# Interface substitutions in an antibody Fv against mitochondrial thioredoxin

The target was mitochondrial thioredoxin from Endopterygota: MSITNAFSCLCFVCVQVINSDNPVIVNFHAEWCDPCKILTPKMLELLENSDEIDVAIIDVETNLDLVETFEVKAVPAVLAFRNGVVVDKFIGLVDANSIETLIDKLKRKQQQKQ

The starting Fv had a heavy chain (HC) and a light chain (LC), each numbered sequentially: VH: EVKLEESGGGLVQPGGSMKLSCAASGFPFSKNWMDWVRQSPEKGLEWVAEIMSKVKNYAIHYAESVKGRFTVSRDDSKSSVYLQMNSLRAEDTGIYYCSGGLKRYWGQGTLVTVSA VL: QVVLTQSPGIMSASPGEKVTITCSASSSIQNLYWFQQKPGTSPKLWIYSTIALMSGVPARFRGSGSGTSYSLTISRMEAEDAATYYCQQDYDHRWTFGGGTKLEIK

Predicted complex (target, then binder):
Amino acid sequence: MSITNAFSCLCFVCVQVINSDNPVIVNFHAEWCDPCKILTPKMLELLENSDEIDVAIIDVETNLDLVETFEVKAVPAVLAFRNGVVVDKFIGLVDANSIETLIDKLKRKQQQKQ
Amino acid sequence: EVKLEESGGGLVQPGGSMKLSCAASGFPFSKNWMDWVRQSPEKGLEWVAEIMSKVKNYAIHYAESVKGRFTVSRDDSKSSVYLQMNSLRAEDTGIYYCSGGLKRYWGQGTLVTVSA
Amino acid sequence: QVVLTQSPGIMSASPGEKVTITCSASSSIQNLYWFQQKPGTSPKLWIYSTIALMSGVPARFRGSGSGTSYSLTISRMEAEDAATYYCQQDYDHRWTFGGGTKLEIK
Repeated sequence: MSITNAFSCLCFVCVQVINSDNPVIVNFHAEWCDPCKILTPKMLELLENSDEIDVAIIDVETNLDLVETFEVKAVPAVLAFRNGVVVDKFIGLVDANSIETLIDKLKRKQQQKQ
Repeated sequence: EVKLEESGGGLVQPGGSMKLSCAASGFPFSKNWMDWVRQSPEKGLEWVAEIMSKVKNYAIHYAESVKGRFTVSRDDSKSSVYLQMNSLRAEDTGIYYCSGGLKRYWGQGTLVTVSA
Repeated sequence: QVVLTQSPGIMSASPGEKVTITCSASSSIQNLYWFQQKPGTSPKLWIYSTIALMSGVPARFRGSGSGTSYSLTISRMEAEDAATYYCQQDYDHRWTFGGGTKLEIK
């Protein structure tokens, strides 16, 4: 998996989420969102050496259809998908420890699938 | 520059009807959900209704206090959201605001007075 | 449904004084907003995502809290901070507001 698979296209994100054998973490952010400026880089750092979790980074201002689709009512937001289904959702304030816990949870369930 | 402008308020008798409008500009209105919020001295700020965009099939949610009496709608071609209010009660008196853009954009409000 | 309870309802503060306004939720929530409103104007989003100041909000404001307990703090009261402050959160598409705190300058 490449951490650079983040995309701004609605069709592409939906295809990635549906077709991935890995869990997908989707991060919603905005330029006007100061907490996002800390969370997004930290999340990418935590996932930099992982080939078990896919990442998508979504700017809410240029992806309004996705914001509506997933009912993202605040930023920052983090959604976790497995097999095309939302398995976890954090809207608003999200800290790095919560993301670390989510990552560990997703990896454990992926190993069970083996 | 984002602008939201409510209109249609005024004096109405209990049991009457009134339609409010909110005209929007300066943001992608058709891709944003919109909310109506009202304010009175007795109840403060009170959420009224929400209408989502086309991708959510214009899904609508109402506060319990207005369900069955109020109808929210939108016309994306006019960048406008509407609130049809029927069977009005004294407790519906207040200033009505529309809001969008993840709560960042608010109009100046329109006053509705239901006088018994 | 979630009920937000603000305290105090009204308070006064001298210039330079520390101000704390609280907002309690009837059940755990993930996120809280704060609005500032001055007479004759619409509410202004002041603090979003519990802690983040909107553009133009002075750095003397702070938001904090988690779970059921939230606060807005002004480190040094200024005359222009006199306003009514509302906390607000979303639950299942519905907004709930606190009752408001009217902050006056002495």

All structures and binding outcomes described here came from prediction, and none was measured.

## 1. LC Ile51→Ala

LC Ile51, in CDR-L2, lay against target Leu93 and was shortened to alanine. With Ile51→Ala, the binder was predicted to grip the target about as well as before. Alanine only grazed Leu93, and HC Lys56 lost its hydrogen bond to the backbone of target Thr69. Neither contact seemed decisive, and the starting design remained the baseline.

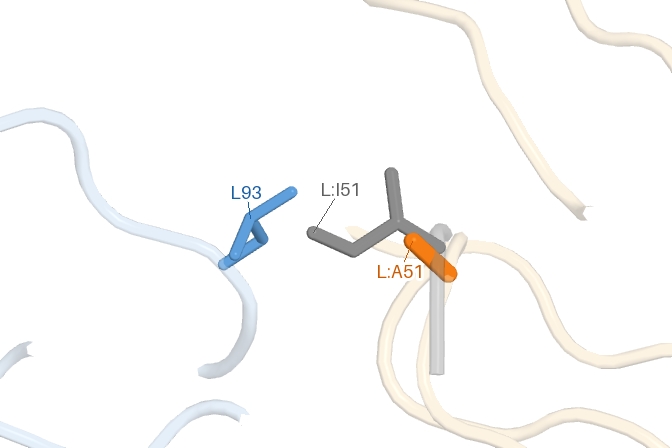
LC Ile51→Ala beside target Leu93, with the old side chain in gray, the new one in orange and the target in blue. The close-ups each come from a single predicted structure, whose polar contacts are dashed; the discussion ignores those that don't recur across predictions.

## 2. HC Arg104→Leu

HC Arg104, in CDR-H3, rested on target Trp32 and formed a salt bridge with target Glu61. The prediction was that Arg104→Leu, if tested, should come out behind the baseline, and it was not retained. The variant could not be placed reliably on the target. Leucine offered hydrophobic surface but neither charge nor hydrogen-bond donors, suggesting that the polar end of arginine mattered.

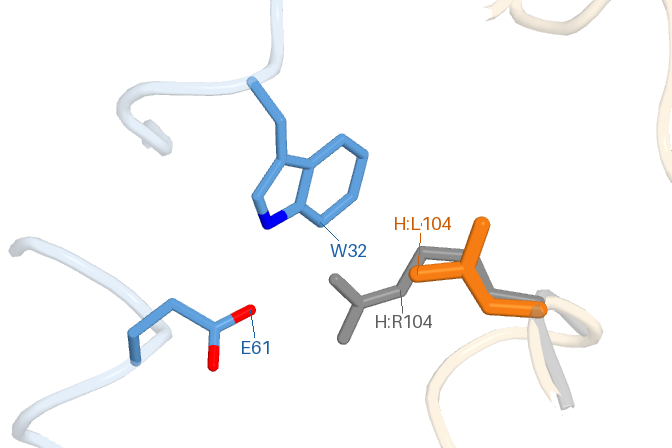
HC Arg104→Leu, laid onto the earlier design's pose, with target Trp32 and Glu61.

## 3. HC Ser53→Leu

HC Ser53, in CDR-H2, sat against Glu68 in a target helix and hydrogen-bonded to it through both backbone and side chain. In the model, Ser53→Leu appeared to leave the Fv worse at binding, so serine stayed. No dependable binding geometry emerged. Leucine removed the hydroxyl and brought a larger nonpolar group up to a carboxylate, which probably disrupted a close polar fit.

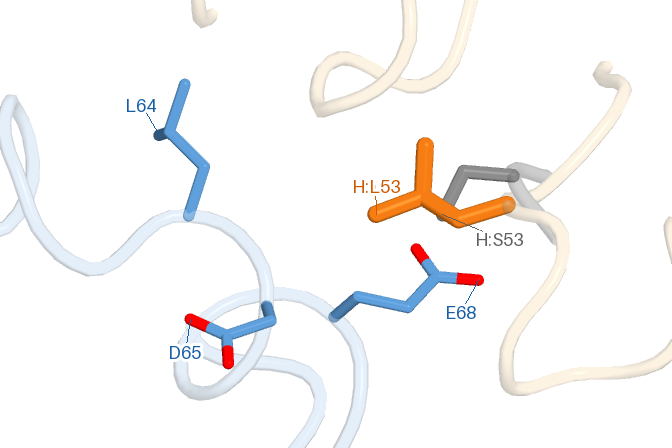
HC Ser53→Leu with target Leu64, Asp65 and Glu68.

## 4. LC Tyr48→Phe

The framework residue LC Tyr48 packed against target Trp32 and Cys33 and hydrogen-bonded to the target backbone at Trp32 and Asp34. With Tyr48→Phe, the binder was predicted to grip the target better, and this design became the baseline.

Phenylalanine preserved the ring packing without the hydrogen bonds, while HC Val55 gained a contact with target Asp65. The ring therefore seemed to be the useful part. A hydroxyl must shed water to enter an interface, and its bonds here may not have repaid that cost.

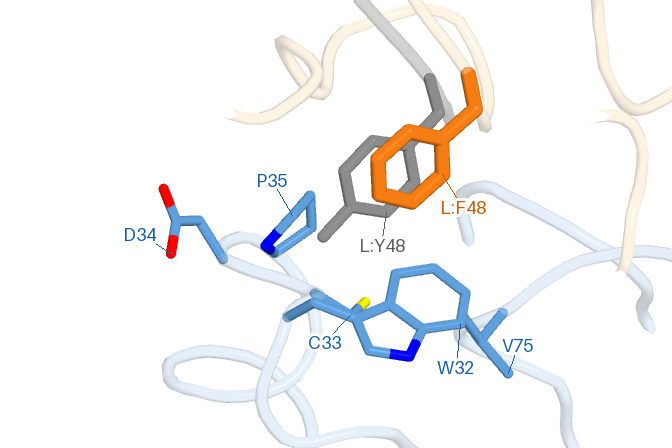
LC Tyr48→Phe with target Trp32, Cys33, Asp34 and Pro35.

## 5. LC Ser49→Gln

LC Ser49, in CDR-L2, hydrogen-bonded to the backbone of target Val75 and touched target Gly92. If tested, Ser49→Gln would be expected to fall far behind the baseline, and it was set aside. The model found no convincing complex. Although glutamine can also form hydrogen bonds, it was probably too long for a position so near the target's main chain.

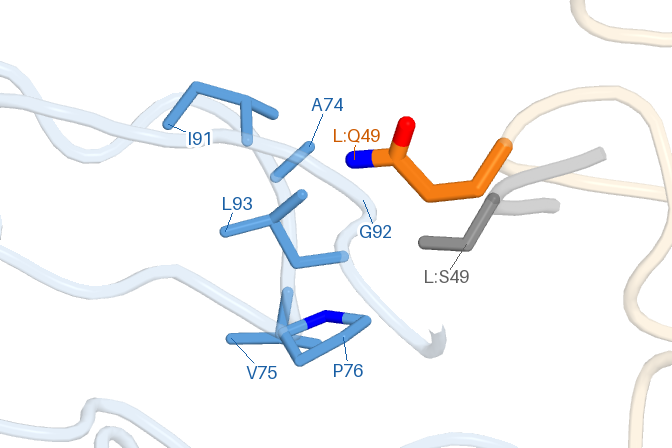
LC Ser49→Gln with target Ala74, Val75, Pro76 and Gly92.

## 6. LC Tyr33→Phe

LC Tyr33, in CDR-L1, formed a hydrogen bond to the backbone of target Lys73. In the model, Tyr33→Phe appeared to make the Fv a better binder, and it joined LC Phe48 in the baseline.

The new ring packed against target Ala74, while the contact between HC Val55 and target Asp65 disappeared. A nonpolar ring beside an alanine methyl group plausibly suited this loop better than a hydroxyl needing a precisely placed partner.

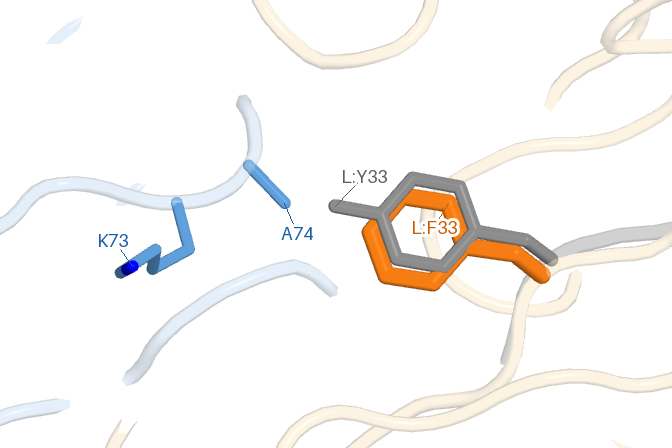
LC Tyr33→Phe with target Lys73 and Ala74.

## 7. LC His93→Ile

LC His93, in CDR-L3, lay against target Glu71 and hydrogen-bonded to it. With His93→Ile, the binder's predicted grip weakened, and histidine was kept. Isoleucine lost Glu71 and made only marginal contact with target Lys73, whose salt bridge to HC Glu50 also broke. This charged loop apparently needed a polar partner, which may also have steadied the neighboring interactions.

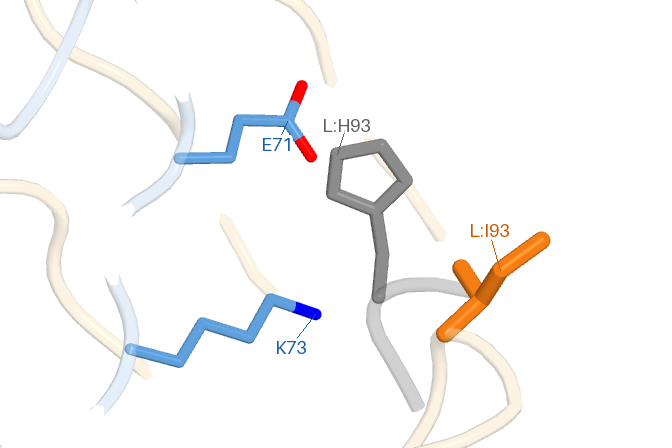
LC His93→Ile with target Glu71 and Lys73.

## 8. HC Ser53→Tyr/HC Leu102→Phe/LC Asn31→Tyr

Three aromatic residues were introduced together. HC Ser53 had bonded to target Glu68, and HC Leu102 in CDR-H3 had touched target Trp32 and Lys73. LC Asn31 in CDR-L1 had hydrogen-bonded to the backbone of target Ile91 and rested on target Gly92.

In a test, this design would be expected to finish far behind the baseline, and it was dropped. Its position on the target was unresolved. Crowding and lost hydrogen bonds were plausible causes, but no single substitution could be blamed.

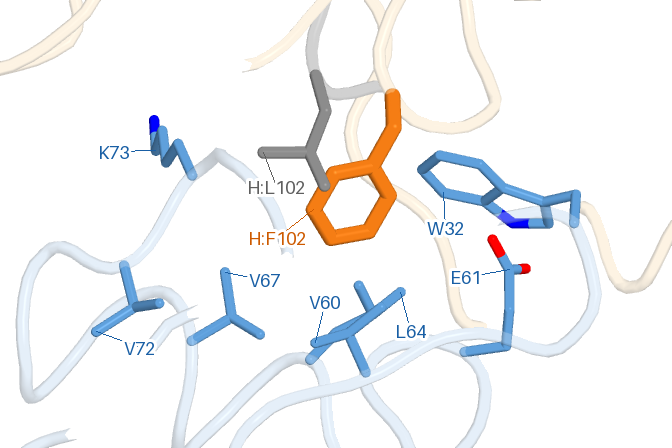
HC Leu102→Phe with surrounding target residues, including Trp32, Val60 and Lys73.

## 9. HC Pro28→Asp/LC Asn31→Arg/LC Ser49→Asp

Charged side chains replaced HC Pro28, which lay on target Leu64 from CDR-H1, and LC Asn31 and LC Ser49, which bonded to the target backbone at Ile91 and Val75, respectively. In the model, the combination appeared to leave the Fv far worse at binding, and the baseline stood.

No trustworthy contacts could be assigned. Charges beside a leucine or against uncharged backbone may have been costly to bury, although their separate effects remained unknown.

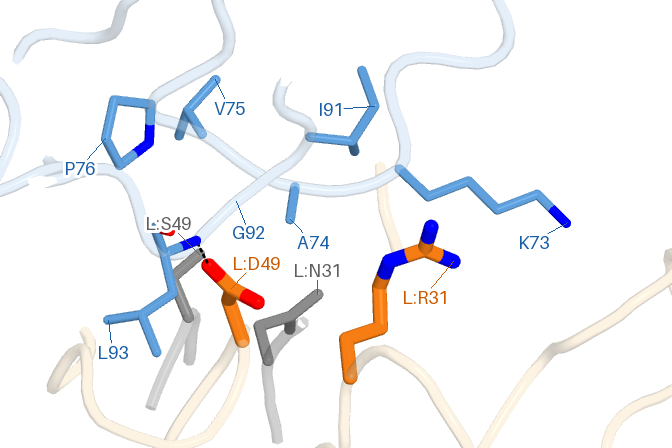
LC Ser49→Asp/LC Asn31→Arg with target residues including Val75, Ile91 and Gly92.

## 10. LC Ser49→Met

Methionine replaced LC Ser49, the partner of target Val75 and Gly92. With Ser49→Met, the binder was computed to grip the target far less well, and the substitution was discarded. The prediction did not settle on a reliable complex. A flexible nonpolar chain thus fared like polar glutamine, consistent with a site that had room only for a short hydrogen-bonding group.

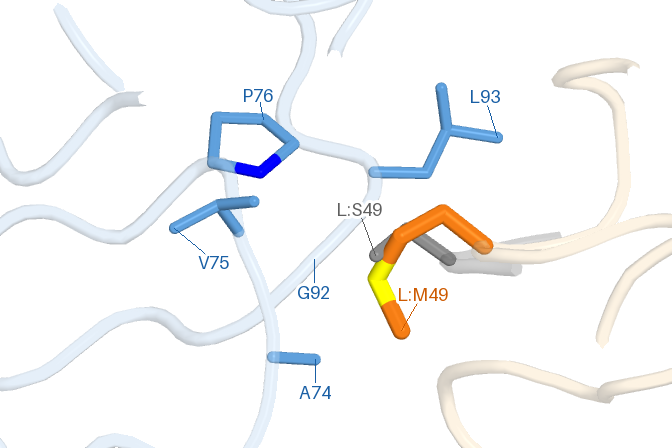
LC Ser49→Met with target Ala74, Val75, Pro76, Gly92 and Leu93.

## 11. HC Glu50→Tyr/LC Asn31→Thr/LC Ser49→Gly

HC Glu50, in CDR-H2, formed a salt bridge with target Lys73, while LC Asn31 and LC Ser49 held the target backbone at Ile91 and Val75. If tested, the triple substitution would be expected to trail the baseline by a wide margin, and it went no further.

The bound arrangement was too uncertain to interpret. Loss of the charge pair, the asparagine amide or the serine hydroxyl could each have contributed, so the design did not show whether glycine alone was tolerated.

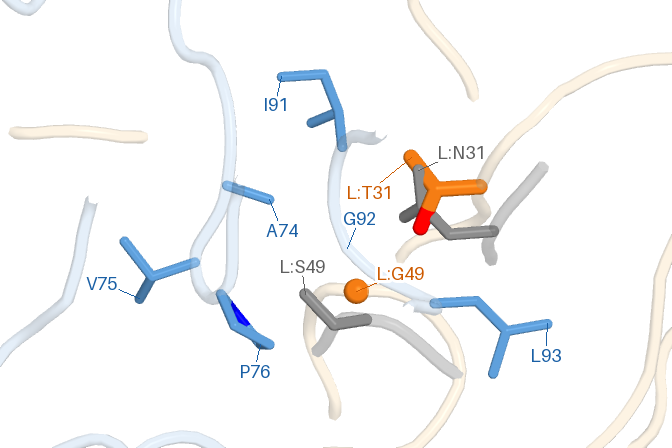
LC Ser49→Gly/LC Asn31→Thr with target residues including Val75, Ile91 and Gly92.

## 12. LC Ala52→Gly

LC Ala52, in CDR-L2, rested against target Pro35. In the model, Ala52→Gly appeared to improve binding, and it was carried into the baseline.

Glycine scarcely reached Pro35, but LC Phe48 now packed against that proline. Removing the methyl group may have let the ring settle closer, exchanging a small contact for a more favorable aromatic one.

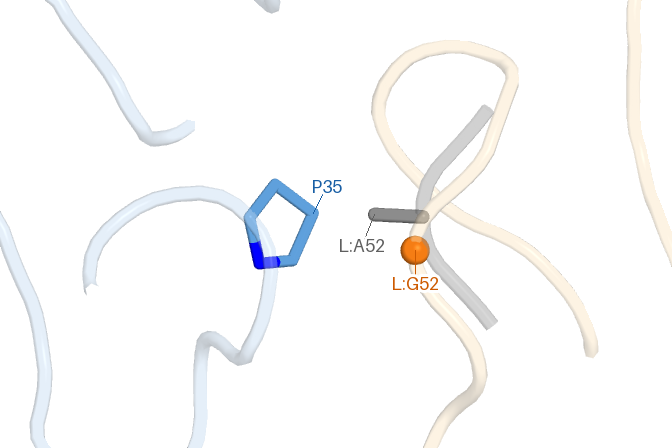
LC Ala52→Gly with target Pro35.

## 13. LC Phe48→Tyr

LC Phe48, now touching target Trp32, Cys33 and Pro35, was returned to tyrosine. With Phe48→Tyr, the binder was predicted to hold the target less well, so phenylalanine remained.

Tyrosine kept that packing and restored the hydrogen bonds to the target backbone at Trp32 and Asp34. The added bonds did not explain the decline, but the result agreed with design 4 and supported the inference that burying this hydroxyl cost more than it returned.

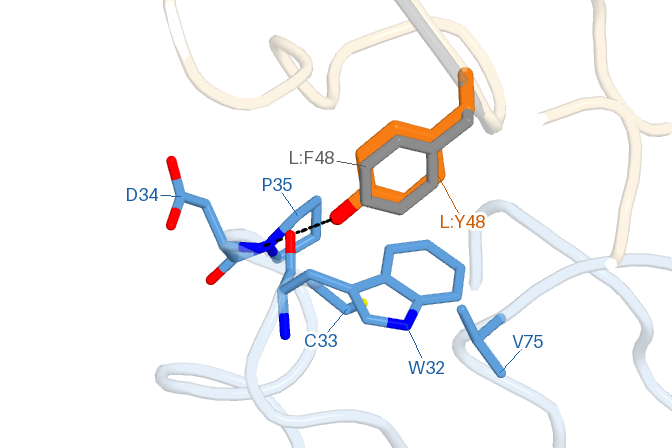
LC Phe48→Tyr with target Trp32, Cys33, Asp34 and Pro35.

## 14. HC Trp33→Tyr/HC Ser53→Asn/LC His93→Gln

HC Trp33, in CDR-H1, covered target Val67, Glu68 and Lys73, and its backbone bonded to Glu68. HC Ser53 also bonded to Glu68, and LC His93 to target Glu71. Were this design tested, it would be expected to come out far behind the baseline, and it was not adopted.

No credible docking was obtained. Each substitution preserved aromatic or polar character, suggesting that exact size and geometry mattered at one or more of these positions.

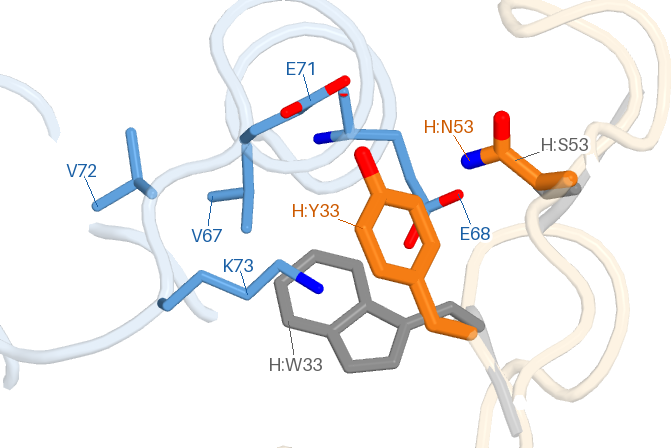
HC Trp33→Tyr/HC Ser53→Asn, laid onto the earlier design's pose, with target Val67, Glu68, Glu71, Val72 and Lys73.

## 15. HC Met52→Lys

HC Met52, in CDR-H2, lay against target Glu71. In the model, Met52→Lys appeared to weaken binding, and methionine was retained.

Lysine touched target Glu68 instead, without forming a salt bridge. The bridge from HC Glu50 to target Lys73 and the hydrogen bond from LC His93 to target Glu71 were both lost. Despite the nearby acidic residues, an extra positive charge seemed to disturb an established polar network.

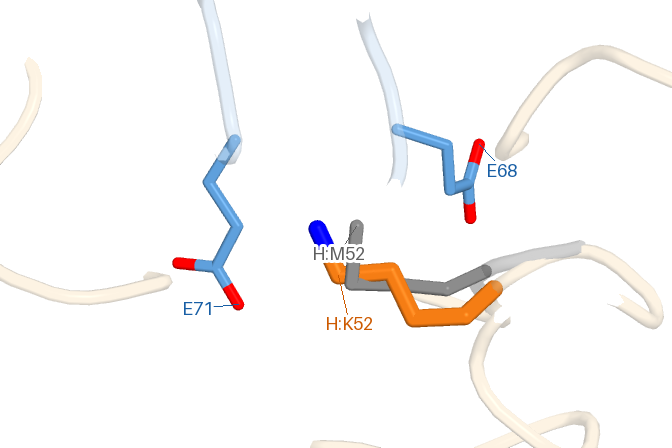
HC Met52→Lys with target Glu68 and Glu71.

## 16. HC Arg104→Glu

This substitution reversed the charge of HC Arg104, which touched target Trp32 and paired with target Glu61. With Arg104→Glu, the predicted grip was far weaker, and the baseline was unchanged. The complex could not be modelled with confidence. Repulsion from Glu61 was a plausible penalty, on top of losing the charge and hydrogen-bond donors that leucine had also lacked.

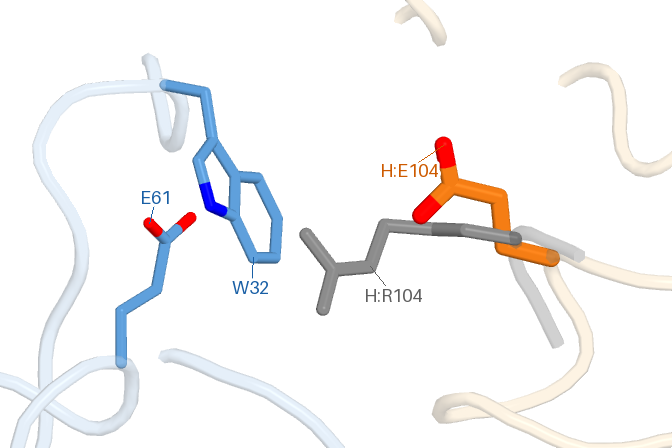
HC Arg104→Glu with target Trp32 and Glu61.

## 17. HC Lys103→Glu/LC Ile29→Leu/LC Asp90→Glu

HC Lys103 in CDR-H3 and LC Ile29 in CDR-L1 had no consistent contact with the target, and LC Asp90 in CDR-L3 only brushed target Lys73. If tested, the combination would be expected to come out ahead of the baseline, and all three substitutions were kept.

LC Glu90 packed against target Lys73 and formed a salt bridge with it, HC Glu103 met target Trp32, and LC Leu29 still made no stable contact. HC Leu102 gained packing against target Val60 and Ala74. HC Arg104 left target Trp32 and Glu61 and hydrogen-bonded to the Lys73 backbone, so its earlier salt bridge seemed dispensable in this setting. The extra methylene of LC Glu90 probably brought its charge within reach, and CDR-H3 appeared to rearrange, but the gain could not be assigned to one substitution.

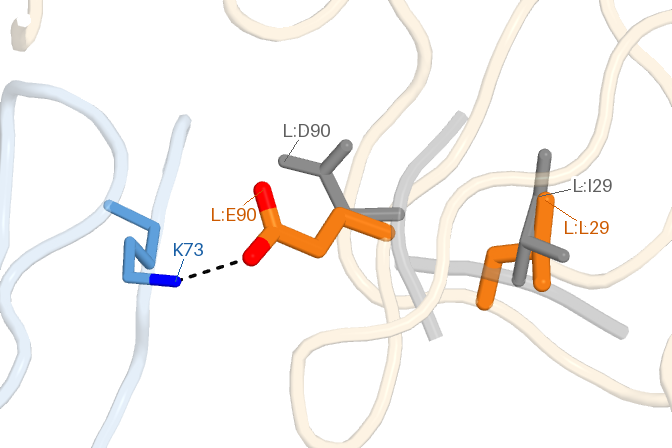
LC Asp90→Glu/LC Ile29→Leu with target Lys73.

## The resulting design and the target's preferences

Design 17 was the best overall and was predicted to bind far better than the starting Fv, with a confidently modelled interface. It carried HC Lys103→Glu and LC Ile29→Leu/Tyr33→Phe/Tyr48→Phe/Ala52→Gly/Asp90→Glu.

Its sequence was: VH: EVKLEESGGGLVQPGGSMKLSCAASGFPFSKNWMDWVRQSPEKGLEWVAEIMSKVKNYAIHYAESVKGRFTVSRDDSKSSVYLQMNSLRAEDTGIYYCSGGLERYWGQGTLVTVSA VL: QVVLTQSPGIMSASPGEKVTITCSASSSLQNLFWFQQKPGTSPKLWIFSTIGLMSGVPARFRGSGSGTSYSLTISRMEAEDAATYYCQQEYDHRWTFGGGTKLEIK

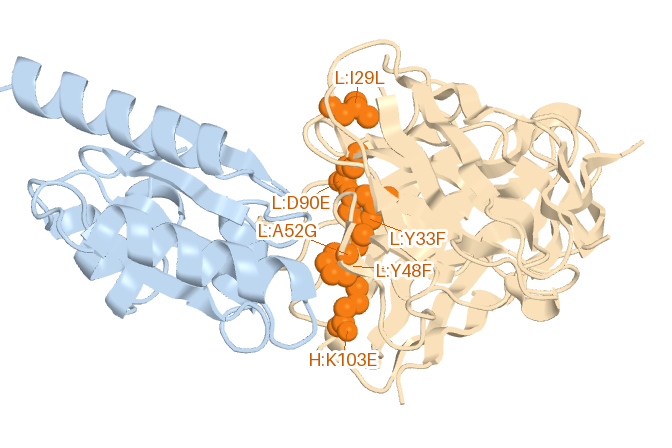
The whole final complex, with the target in pale blue, the binder in pale orange and side chains differing from the start as orange spheres.

The predictions favored nonpolar packing around target Trp32, Cys33, Pro35 and Ala74. Phenylalanine was preferred to tyrosine at LC positions 33 and 48, even at the expense of hydrogen bonds, with glycine at LC 52 and HC Leu102 covering the adjoining surface.

Along the target's charged helix and loop, they favored closely matched polar partners. HC Lys31 paired with target Asp65, HC Ser53 and HC Trp33 held target Glu68, and HC Lys56 and LC His93 engaged target Glu71. Target Lys73 was met by HC Glu50 and LC Glu90, with HC Arg104 at its backbone. Elsewhere, neutral polar side chains bound the target's main chain: LC Ser49 at Val75, LC Asn31 at Ile91, and LC Gln30 at Lys89 and Ile91. Several of these residues were never varied alone, so their roles rested on modelled contacts.

The predictions argued against long side chains at LC 49, leucine at HC 53, isoleucine at LC 93, lysine at HC 52, and a nonpolar or acidic residue at HC 104. Overall, they favored keeping the short polar contacts intact and adjusting the surrounding fit by as little as a hydroxyl, a methyl or a methylene group.